Side-chain changes in an antibody against a phage gp6-like head-tail connector protein

The surface that this antibody Fv covered on the phage gp6-like head-tail connector protein had two parts. One was a helical face that mixed acidic and hydrophobic side chains, and the other was a loop that ran from charged residues into mostly nonpolar ones. All structures and binding effects described here were computed, not measured.

Target sequence: MSVISMAQARAHLRDPDDDDDYLQLLIEAAEHSAVNYLNRLVYADAQSMADAVAAGMAGEQPMLSNAPFKSACLLILGHLYANREDVVTGTIATELPRGSQALLTPYRVGWGV

Starting antibody: VH: QVQLQESGPGLVKPSETLSLTCTVSGFSVSSYYKHWVRQAPGKGLEWLGVINASGKPDYNTPFTSRLTISVDTSKNQFSLKLSSVTAADTAVYYCAREYHAAFDHWGQGTLVTVSS VL: EIVLTQSPDFQSVTPKEKVTITCRASQSVLRLLHWYQQKPDQSPKLLIKHASVLESGIPSRFSGSGSGTDFTLTINSLEAEDAATYYCQQTFQSPLTFGQGTKLEIK

A model of the two together, with the target as the first chain:
């Protein structure tokens, strides 16, 4: 389940002309990048996380989505979009925007080992 | 109407530099990601590299020391130079445009043969 | 590097039959997987983008499905002009990669 809604994405990007299919790909890429940086699964709500934990699918340190995570996803989304919206080559960006890194770092696990 | 057309010498000697140009129409070469792909005779497609709208290239790993992709905005063209070629570089070379993460338009391709 | 493995490498098919071609990625590419058709002596032509979105002008007998690592191209009622080589491509991560290709011939 996506943590960033289409309405939130469009508000952040100032309602671009692109269709929902393309913007949804960018939302997914932004969330994927944030999750990879955190090195942990993120759940939209407590019930989804509890269900995943009970099923053994939540990994070692699942977390709930929070405002810093959502803000970081929106910053990454804006970065992907501003680079002519091509998710491929610059994609799943090997370098996250500095603001997004600052928002995610306190929740990051496993780094620096 | 979006079109891409490759041009350049069809024969290149070993150790020399293969140089191709893609002339584009229907869009500005200052826009979109623009790619080079090649296909050796009877083989599959191999991605060589890209140049983005701001002129920054990214190259496939085996080619990082030999490949240069550049843009000439005044001629609405982008180019490929591959140095130190061998027979293994014999292929049909394609230029292509990327739109929304897929290659929506391709040139017709040009065969480059590397031979003495 | 993300490896795309297509199956089968070659298939001889009868017109009007359903044809299924698979592409498996060595790691998730989300929905950034595309399908191209290449006829002899022609450049590749985009058929399906984003795993399942049909490109403008492509006949509706073509469809795509999948996400993550497992993807399928389907031709629901094969026509003679569909004899070609088909490639999947991921654009999720550099370097961009293609599958090895699947050649379809008409019986």
């Amino acid at each position: 389940m996506s943590v960033i809604s289409m309405a939130q994405a469009r508000a952040h990007l100032r309602d671009p002309d692109d269709d929902d299919d393309y913007l949804q790909l960018l939302i997914e890429a932004a969330e994927h990048s944030a999750v990879n940086y955190l090195n942990r699964l993120v759940y939209a709500d407590a019930q989804s996380m509890a269900d995943a934990v009970a099923a053994g699918m939540a990994g070692e340190q699942p977390m709930l989505s929070n405002a810093p995570f959502k803000s970081a996803c929106l910053l990454i989304l804006g970065h992907l979009y501003a680079n002519r919206e091509d998710v491929v080559t610059g994609t799943i960006a090997t370098e996250l925007p500095r603001g997004s890194q600052a928002l995610l770092t306190p929740y990051r696990v496993g780094w620096g080992v | 109407q979006v079109q891409l057309q490759e041009s350049g010498p069809g024969l290149v000697k070993p150790s020399e530099t293969l140089s191709l140009t893609c002339t584009v129409s229907g869009f500005s070469v200052s826009s979109y990601y623009k790619h080079w792909v090649r296909q050796a005779p009877g083989k599959g497609l191999e991605w060589l590299g890209v140049i983005n709208a701001s002129g920054k290239p990214d190259y496939n790993t085996p080619f990082t020391s030999r490949l240069t992709i550049s843009v000439d905005t005044s001629k609405n063209q982008f180019s490929l130079k591959l140095s130190s070629v061998t027979a293994a570089d014999t292929a049909v070379y394609y230029c292509a445009r990327e739109y929304h993460a897929a290659f929506d338009h391709w040139g017709q391709g040009t065969l480059v043969t590397v031979s003495s | 590097e993300i490896v795309l493995t297509q199956s089968p490498d070659f298939q001889s098919v009868t017109p009007k039959e359903k044809v299924t071609i698979t592409c498996r990625a060595s790691q998730s590419v989300l929905r950034l997987l595309h399908w191209y058709q290449q006829k002899p002596d022609q450049s590749p032509k985009l058929l399906i983008k984003h795993a399942s979105v049909l490109e403008s002008g492509i006949p509706s007998r073509f469809s795509g499905s999948g996400s993550g690592t497992d993807f399928t191209l389907t031709i629901n009622s094969l026509e003679a002009e569909d004899a070609a080589t088909y490639y999947c491509q991921q654009t999720f991560q550099s370097p961009l990669t293609f599958g090895q290709g699947t050649k379809l011939e008409i019986k």

HC and LC mark residues of the antibody's heavy and light chains, and residues without a prefix belong to the target. Numbering is sequential along each chain and follows no antibody scheme. Each round altered the best design so far, called the incumbent, and was judged against it.

1. LC L96F changed a CDR-L3 leucine that had no steady contact with the target. Predicted affinity stayed about the same, and the starting design remained the incumbent. The phenylalanine reached V88, and HC Y33 gained a hydrogen bond to the E85 backbone, but these contacts brought no evident benefit.

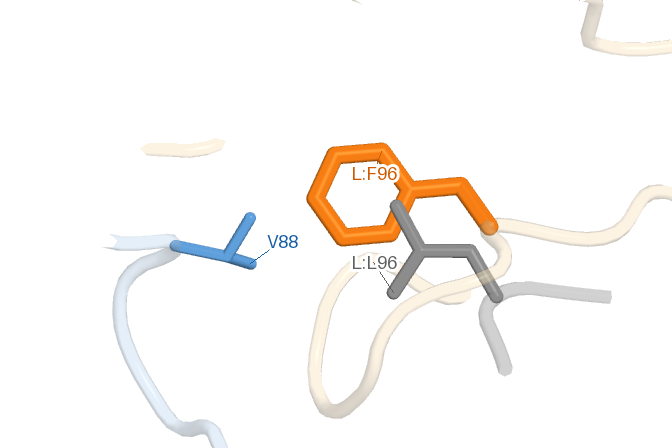
LC L96F beside V88, with the old side chain gray, the new one orange and the target's residues blue. In every panel, a dashed line is a polar contact in that particular model; a bond that most other predictions lack is treated as absent in the text.

2. LC L30I and LC T91I were made together. The CDR-L1 leucine had rested against E28 and H32, while the CDR-L3 threonine had grazed V88. The pair came out behind in the prediction and was dropped. The complex could not be modelled reliably, and neither change could be blamed alone.

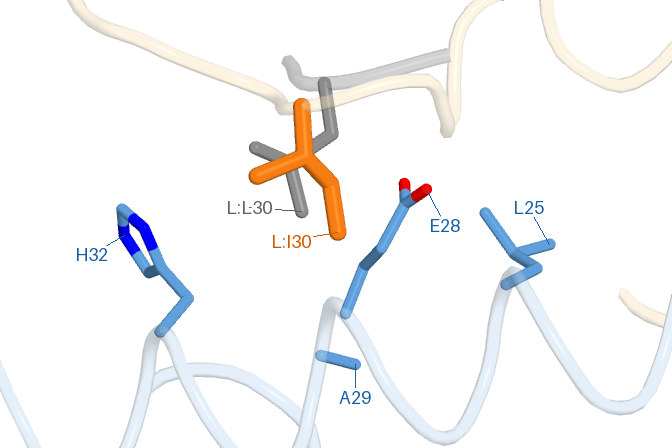
LC L30I with L25, E28, A29 and H32.

3. LC T91V changed only that threonine at the edge of V88. The modelled interaction got weaker, so threonine stayed. No dependable structure emerged, but valine is nearly threonine's shape with a methyl in place of the hydroxyl, which suggested that the polar group mattered.

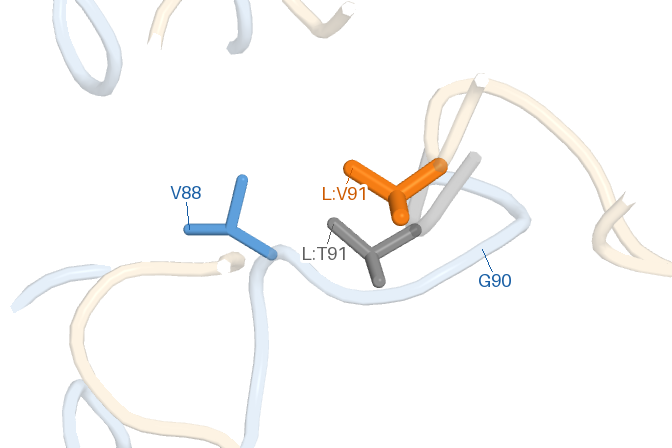
LC T91V with V88 and G90.

4. LC L32F replaced a CDR-L1 leucine that only brushed L25. Predicted affinity was far higher, and the variant became the incumbent. The ring lay against L25, A29 and I92, while HC Y33 gained a hydrogen bond to the V87 backbone. The larger side chain probably filled a hydrophobic space between the target's helix and loop.

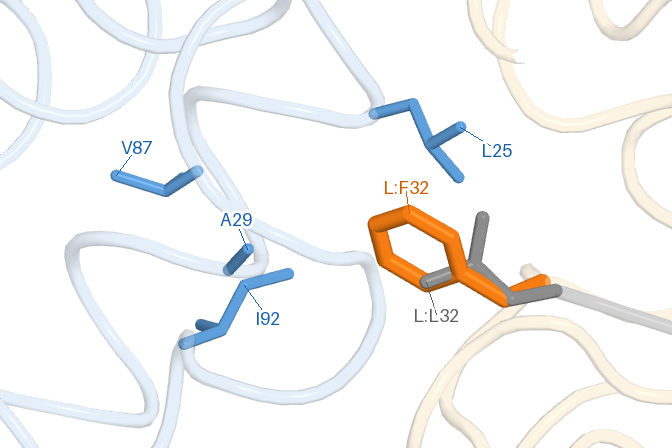
LC L32F with L25, A29, V87 and I92.

5. LC R31N removed a CDR-L1 arginine that formed salt bridges with D21 and E28 and touched L25. The variant fell far behind in the prediction and was rejected. Its placement on the target was uncertain, but a short, neutral asparagine plausibly could not reach the acidic side chains.

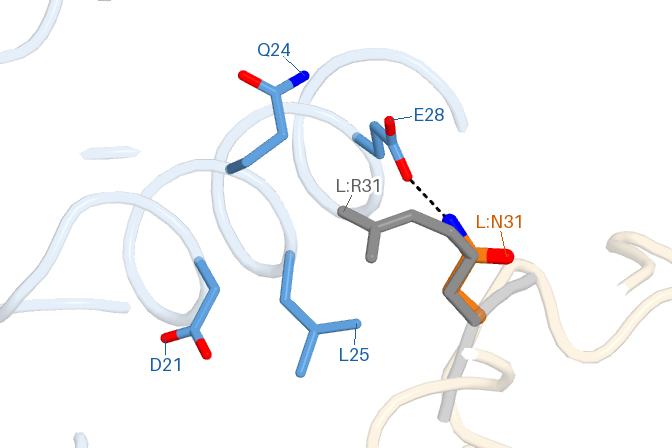
LC R31N with D21, Q24, L25 and E28.

6. LC F32I exchanged the ring that touched L25, A29 and I92 for a branched aliphatic side chain. Predicted affinity was lower, and phenylalanine was retained. Isoleucine met only L25, so hydrophobic character without the ring's reach seemed insufficient.

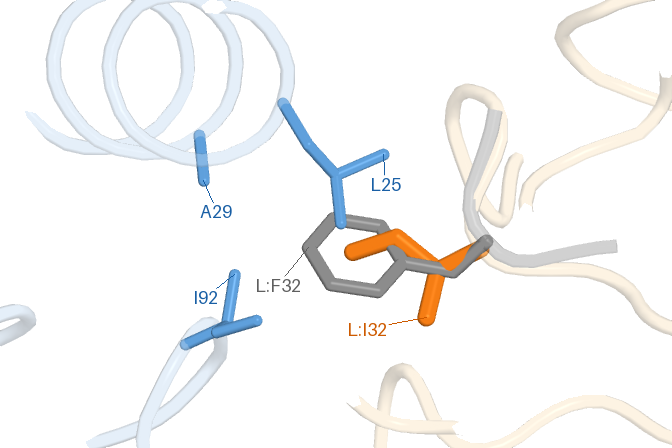
LC F32I with L25, A29 and I92.

7. HC D58L replaced a CDR-H2 aspartate that lay against V88. The prediction hardly moved, and the incumbent stood. Leucine touched the same valine, suggesting that this position gained little from a nonpolar side chain.

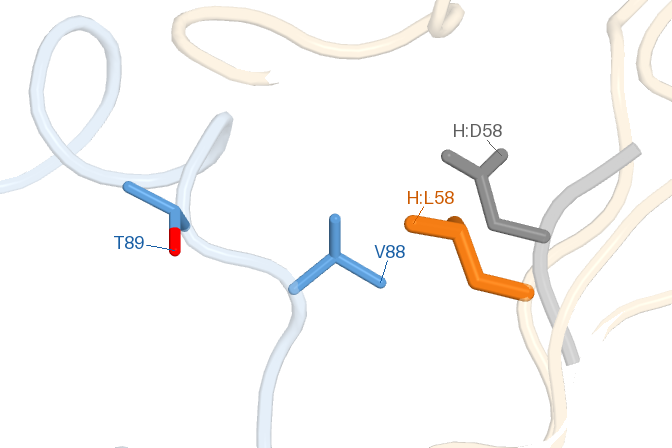
HC D58L with V88 and T89.

8. HC S54T added a methyl group to a CDR-H2 serine that hydrogen-bonded to D86. The variant finished about level in the prediction and was not kept. Threonine made no steady target contact, and LC L96 lost its contact with T89, so neither lost interaction appeared essential.

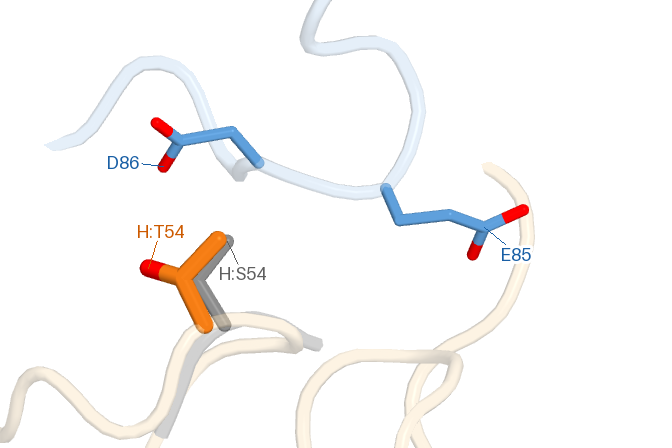
HC S54T with E85 and D86.

9. HC N52R was paired with HC H100N. The CDR-H2 asparagine had hydrogen-bonded to the D86 backbone, and the CDR-H3 histidine had hydrogen-bonded to D18 while lying against D18 and Y22. Together they weakened the modelled interaction and were discarded. The arginine only skimmed E85, the new asparagine kept just Y22, and HC Y33 lost contact with V88. Either missing hydrogen bond could have contributed.

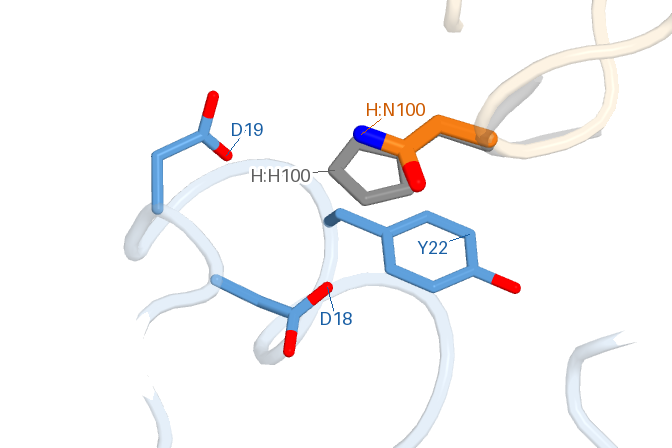
HC H100N with D18, D19 and Y22.

10. HC H100R changed the same histidine, the partner of D18 and Y22, on its own. Predicted affinity was essentially unchanged, and histidine stayed. Arginine formed a salt bridge with D18 and still touched Y22, apparently trading one adequate polar contact for another.

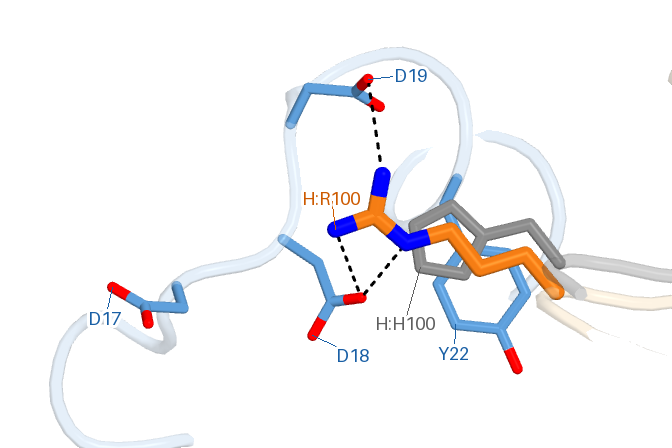
HC H100R with D17, D18, D19 and Y22.

11. LC L30T and LC F32Y altered a leucine that now touched A29 and H32 and the ring that met L25, A29 and I92. This design came out behind in the prediction and was set aside. Threonine kept only H32, while tyrosine kept L25 and A29 but touched T89 instead of I92. Added hydroxyls may have suited this nonpolar patch poorly, although their separate effects were unknown.

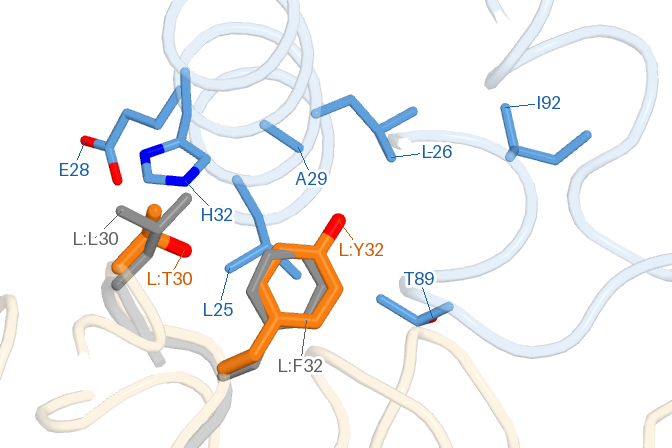
LC F32Y and LC L30T with nearby target residues, including L25, A29, H32, T89 and I92.

12. HC D58T accompanied LC H50Y. The aspartate had touched V88, and the CDR-L2 histidine had hydrogen-bonded to D21 and lain against D21, Y22 and L25. The modelled interaction got stronger, and both changes entered the incumbent. Tyrosine covered the same residues without the hydrogen bond, threonine had no steady contact, and LC R31 lost its D21 salt bridge and its L25 contact. The larger ring may have fitted the helix better, but the contacts did not explain the gain, and neither change was tested alone.

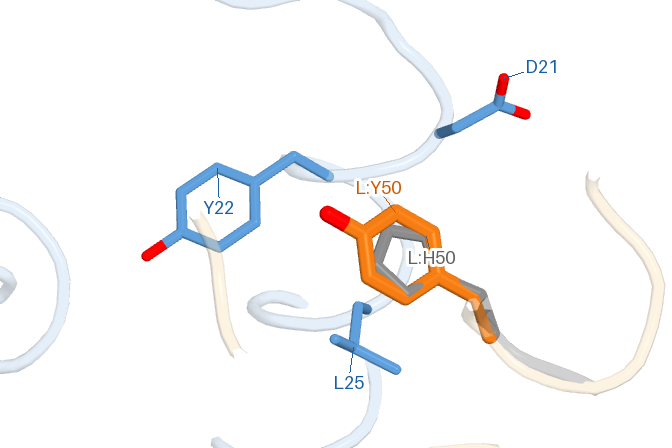
LC H50Y with D21, Y22 and L25.

13. HC Y32R and LC R31H replaced a CDR-H1 tyrosine that grazed E85 and the arginine salt-bridged to E28. The prediction was roughly a tie, so neither was adopted. The new arginine made a backbone hydrogen bond to E85 but sat near the like charge of R84, while histidine lay against E28 and hydrogen-bonded to it. Keeping a bond to E28 may have sufficed, though opposing effects could also have cancelled.

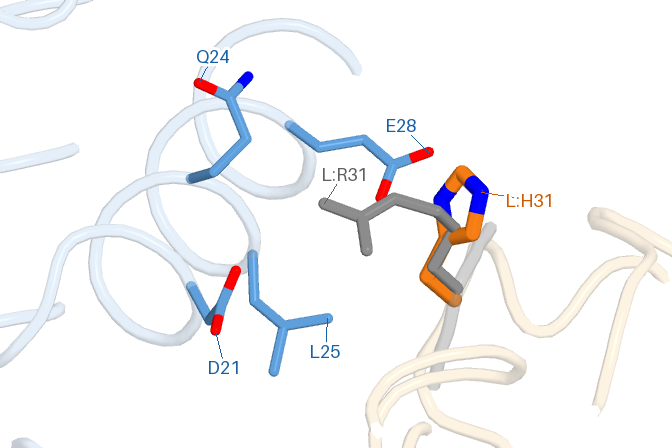
LC R31H with D21, Q24, L25 and E28.

14. LC L30W put tryptophan where leucine touched A29 and H32. Predicted affinity was far lower, and leucine remained. There was no trustworthy model to inspect, but the indole was probably too bulky for this spot against the helix.

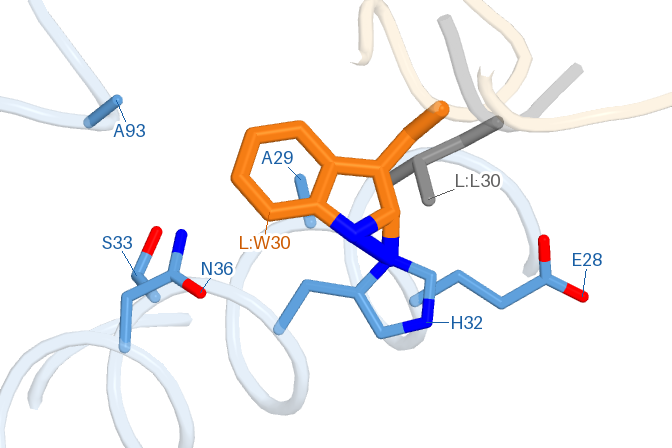
LC L30W with E28, A29, H32, S33, N36 and A93.

15. HC Y33N replaced a CDR-H1 tyrosine that lay across R84, E85, V88 and T89. The variant came out ahead in the prediction and became the incumbent. Asparagine touched E85 and hydrogen-bonded to the V87 backbone. A compact amide seemed to match the loop's exposed backbone better than a broad ring did.

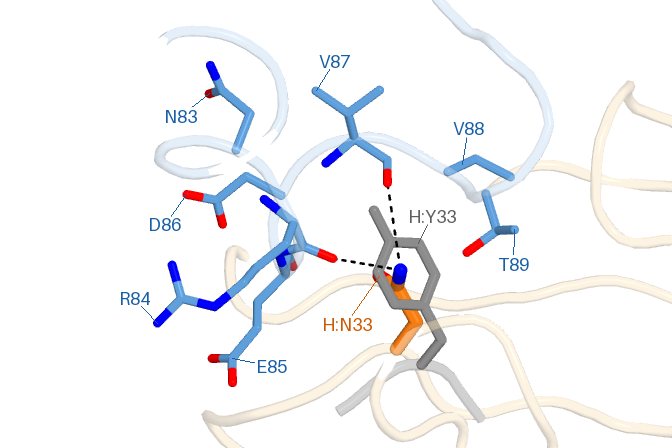
HC Y33N with the target loop from N83 to T89.

16. LC F32M put a flexible side chain in place of the ring against L25, A29 and I92. The modelled interaction got weaker, and the change was dropped. Like leucine and isoleucine, methionine reached only L25, which supported the idea that the ring served to span helix and loop.

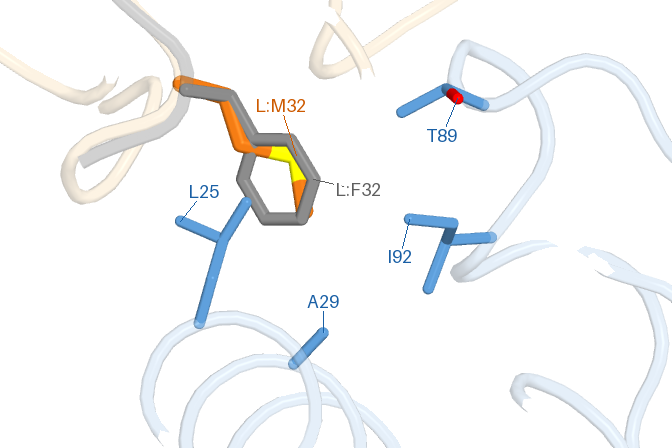
LC F32M with L25, A29, T89 and I92.

17. HC Y32F removed the hydroxyl from a tyrosine whose backbone hydrogen-bonded to E85. Predicted affinity held about steady, leaving the incumbent in place. The bond persisted, as expected for a contact made by the main chain.

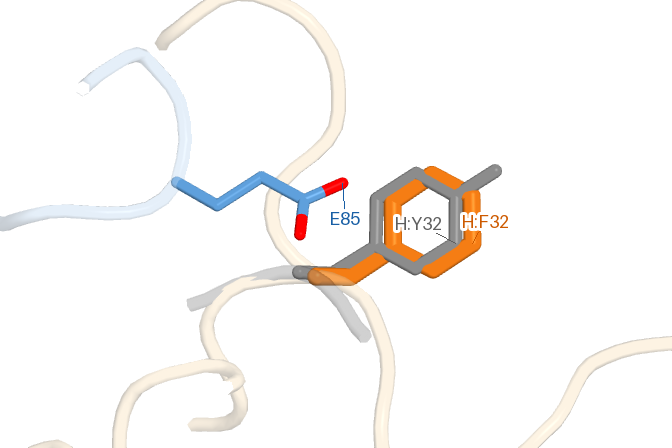
HC Y32F with E85.

The best design was the incumbent from round 15, which carried LC L32F, LC H50Y, HC D58T and HC Y33N. Its predicted affinity was far higher than that of the starting antibody, and its interface was modelled with moderate confidence.

Final antibody: VH: QVQLQESGPGLVKPSETLSLTCTVSGFSVSSYNKHWVRQAPGKGLEWLGVINASGKPTYNTPFTSRLTISVDTSKNQFSLKLSSVTAADTAVYYCAREYHAAFDHWGQGTLVTVSS VL: EIVLTQSPDFQSVTPKEKVTITCRASQSVLRFLHWYQQKPDQSPKLLIKYASVLESGIPSRFSGSGSGTDFTLTINSLEAEDAATYYCQQTFQSPLTFGQGTKLEIK

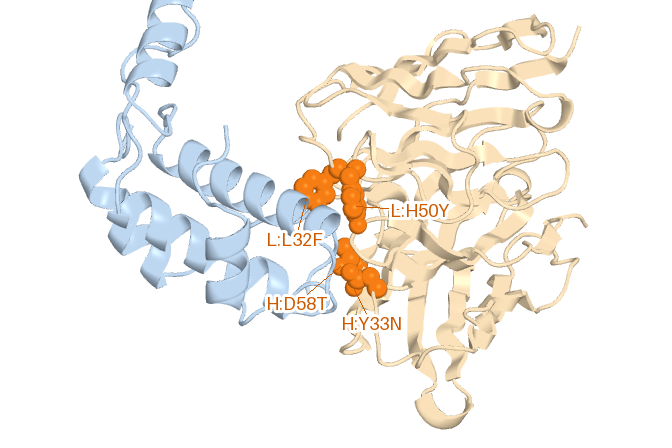
The whole final complex, with the target pale blue, the antibody pale orange and the side chains that differ from the start as orange spheres.

On the target's helix, the predictions most clearly favored LC F32, whose ring joined L25 and A29 to I92 of the loop. Around it they favored a medium-sized nonpolar residue at LC 30 and a side chain able to bond with E28 at LC 31. LC Y50 over D21, Y22 and L25 was favored too, though only tested alongside HC D58T. At HC 100, either histidine or arginine served as a partner for D18 and Y22.

Along the target's loop, the favored design made hydrogen bonds to the backbone, through the small amides of HC N33 and HC N52 and through the main chain of HC A53, LC T91 and LC S94. The single changes tried at HC 32, HC 54, HC 58 and LC 96 mattered little. The predictions argued against nonaromatic side chains at LC 32, tryptophan at LC 30, asparagine at LC 31 and valine at LC 91. They also disfavored adding hydroxyls at LC 30 and LC 32 together, or giving up the hydrogen bonds of HC N52 and HC H100 at once.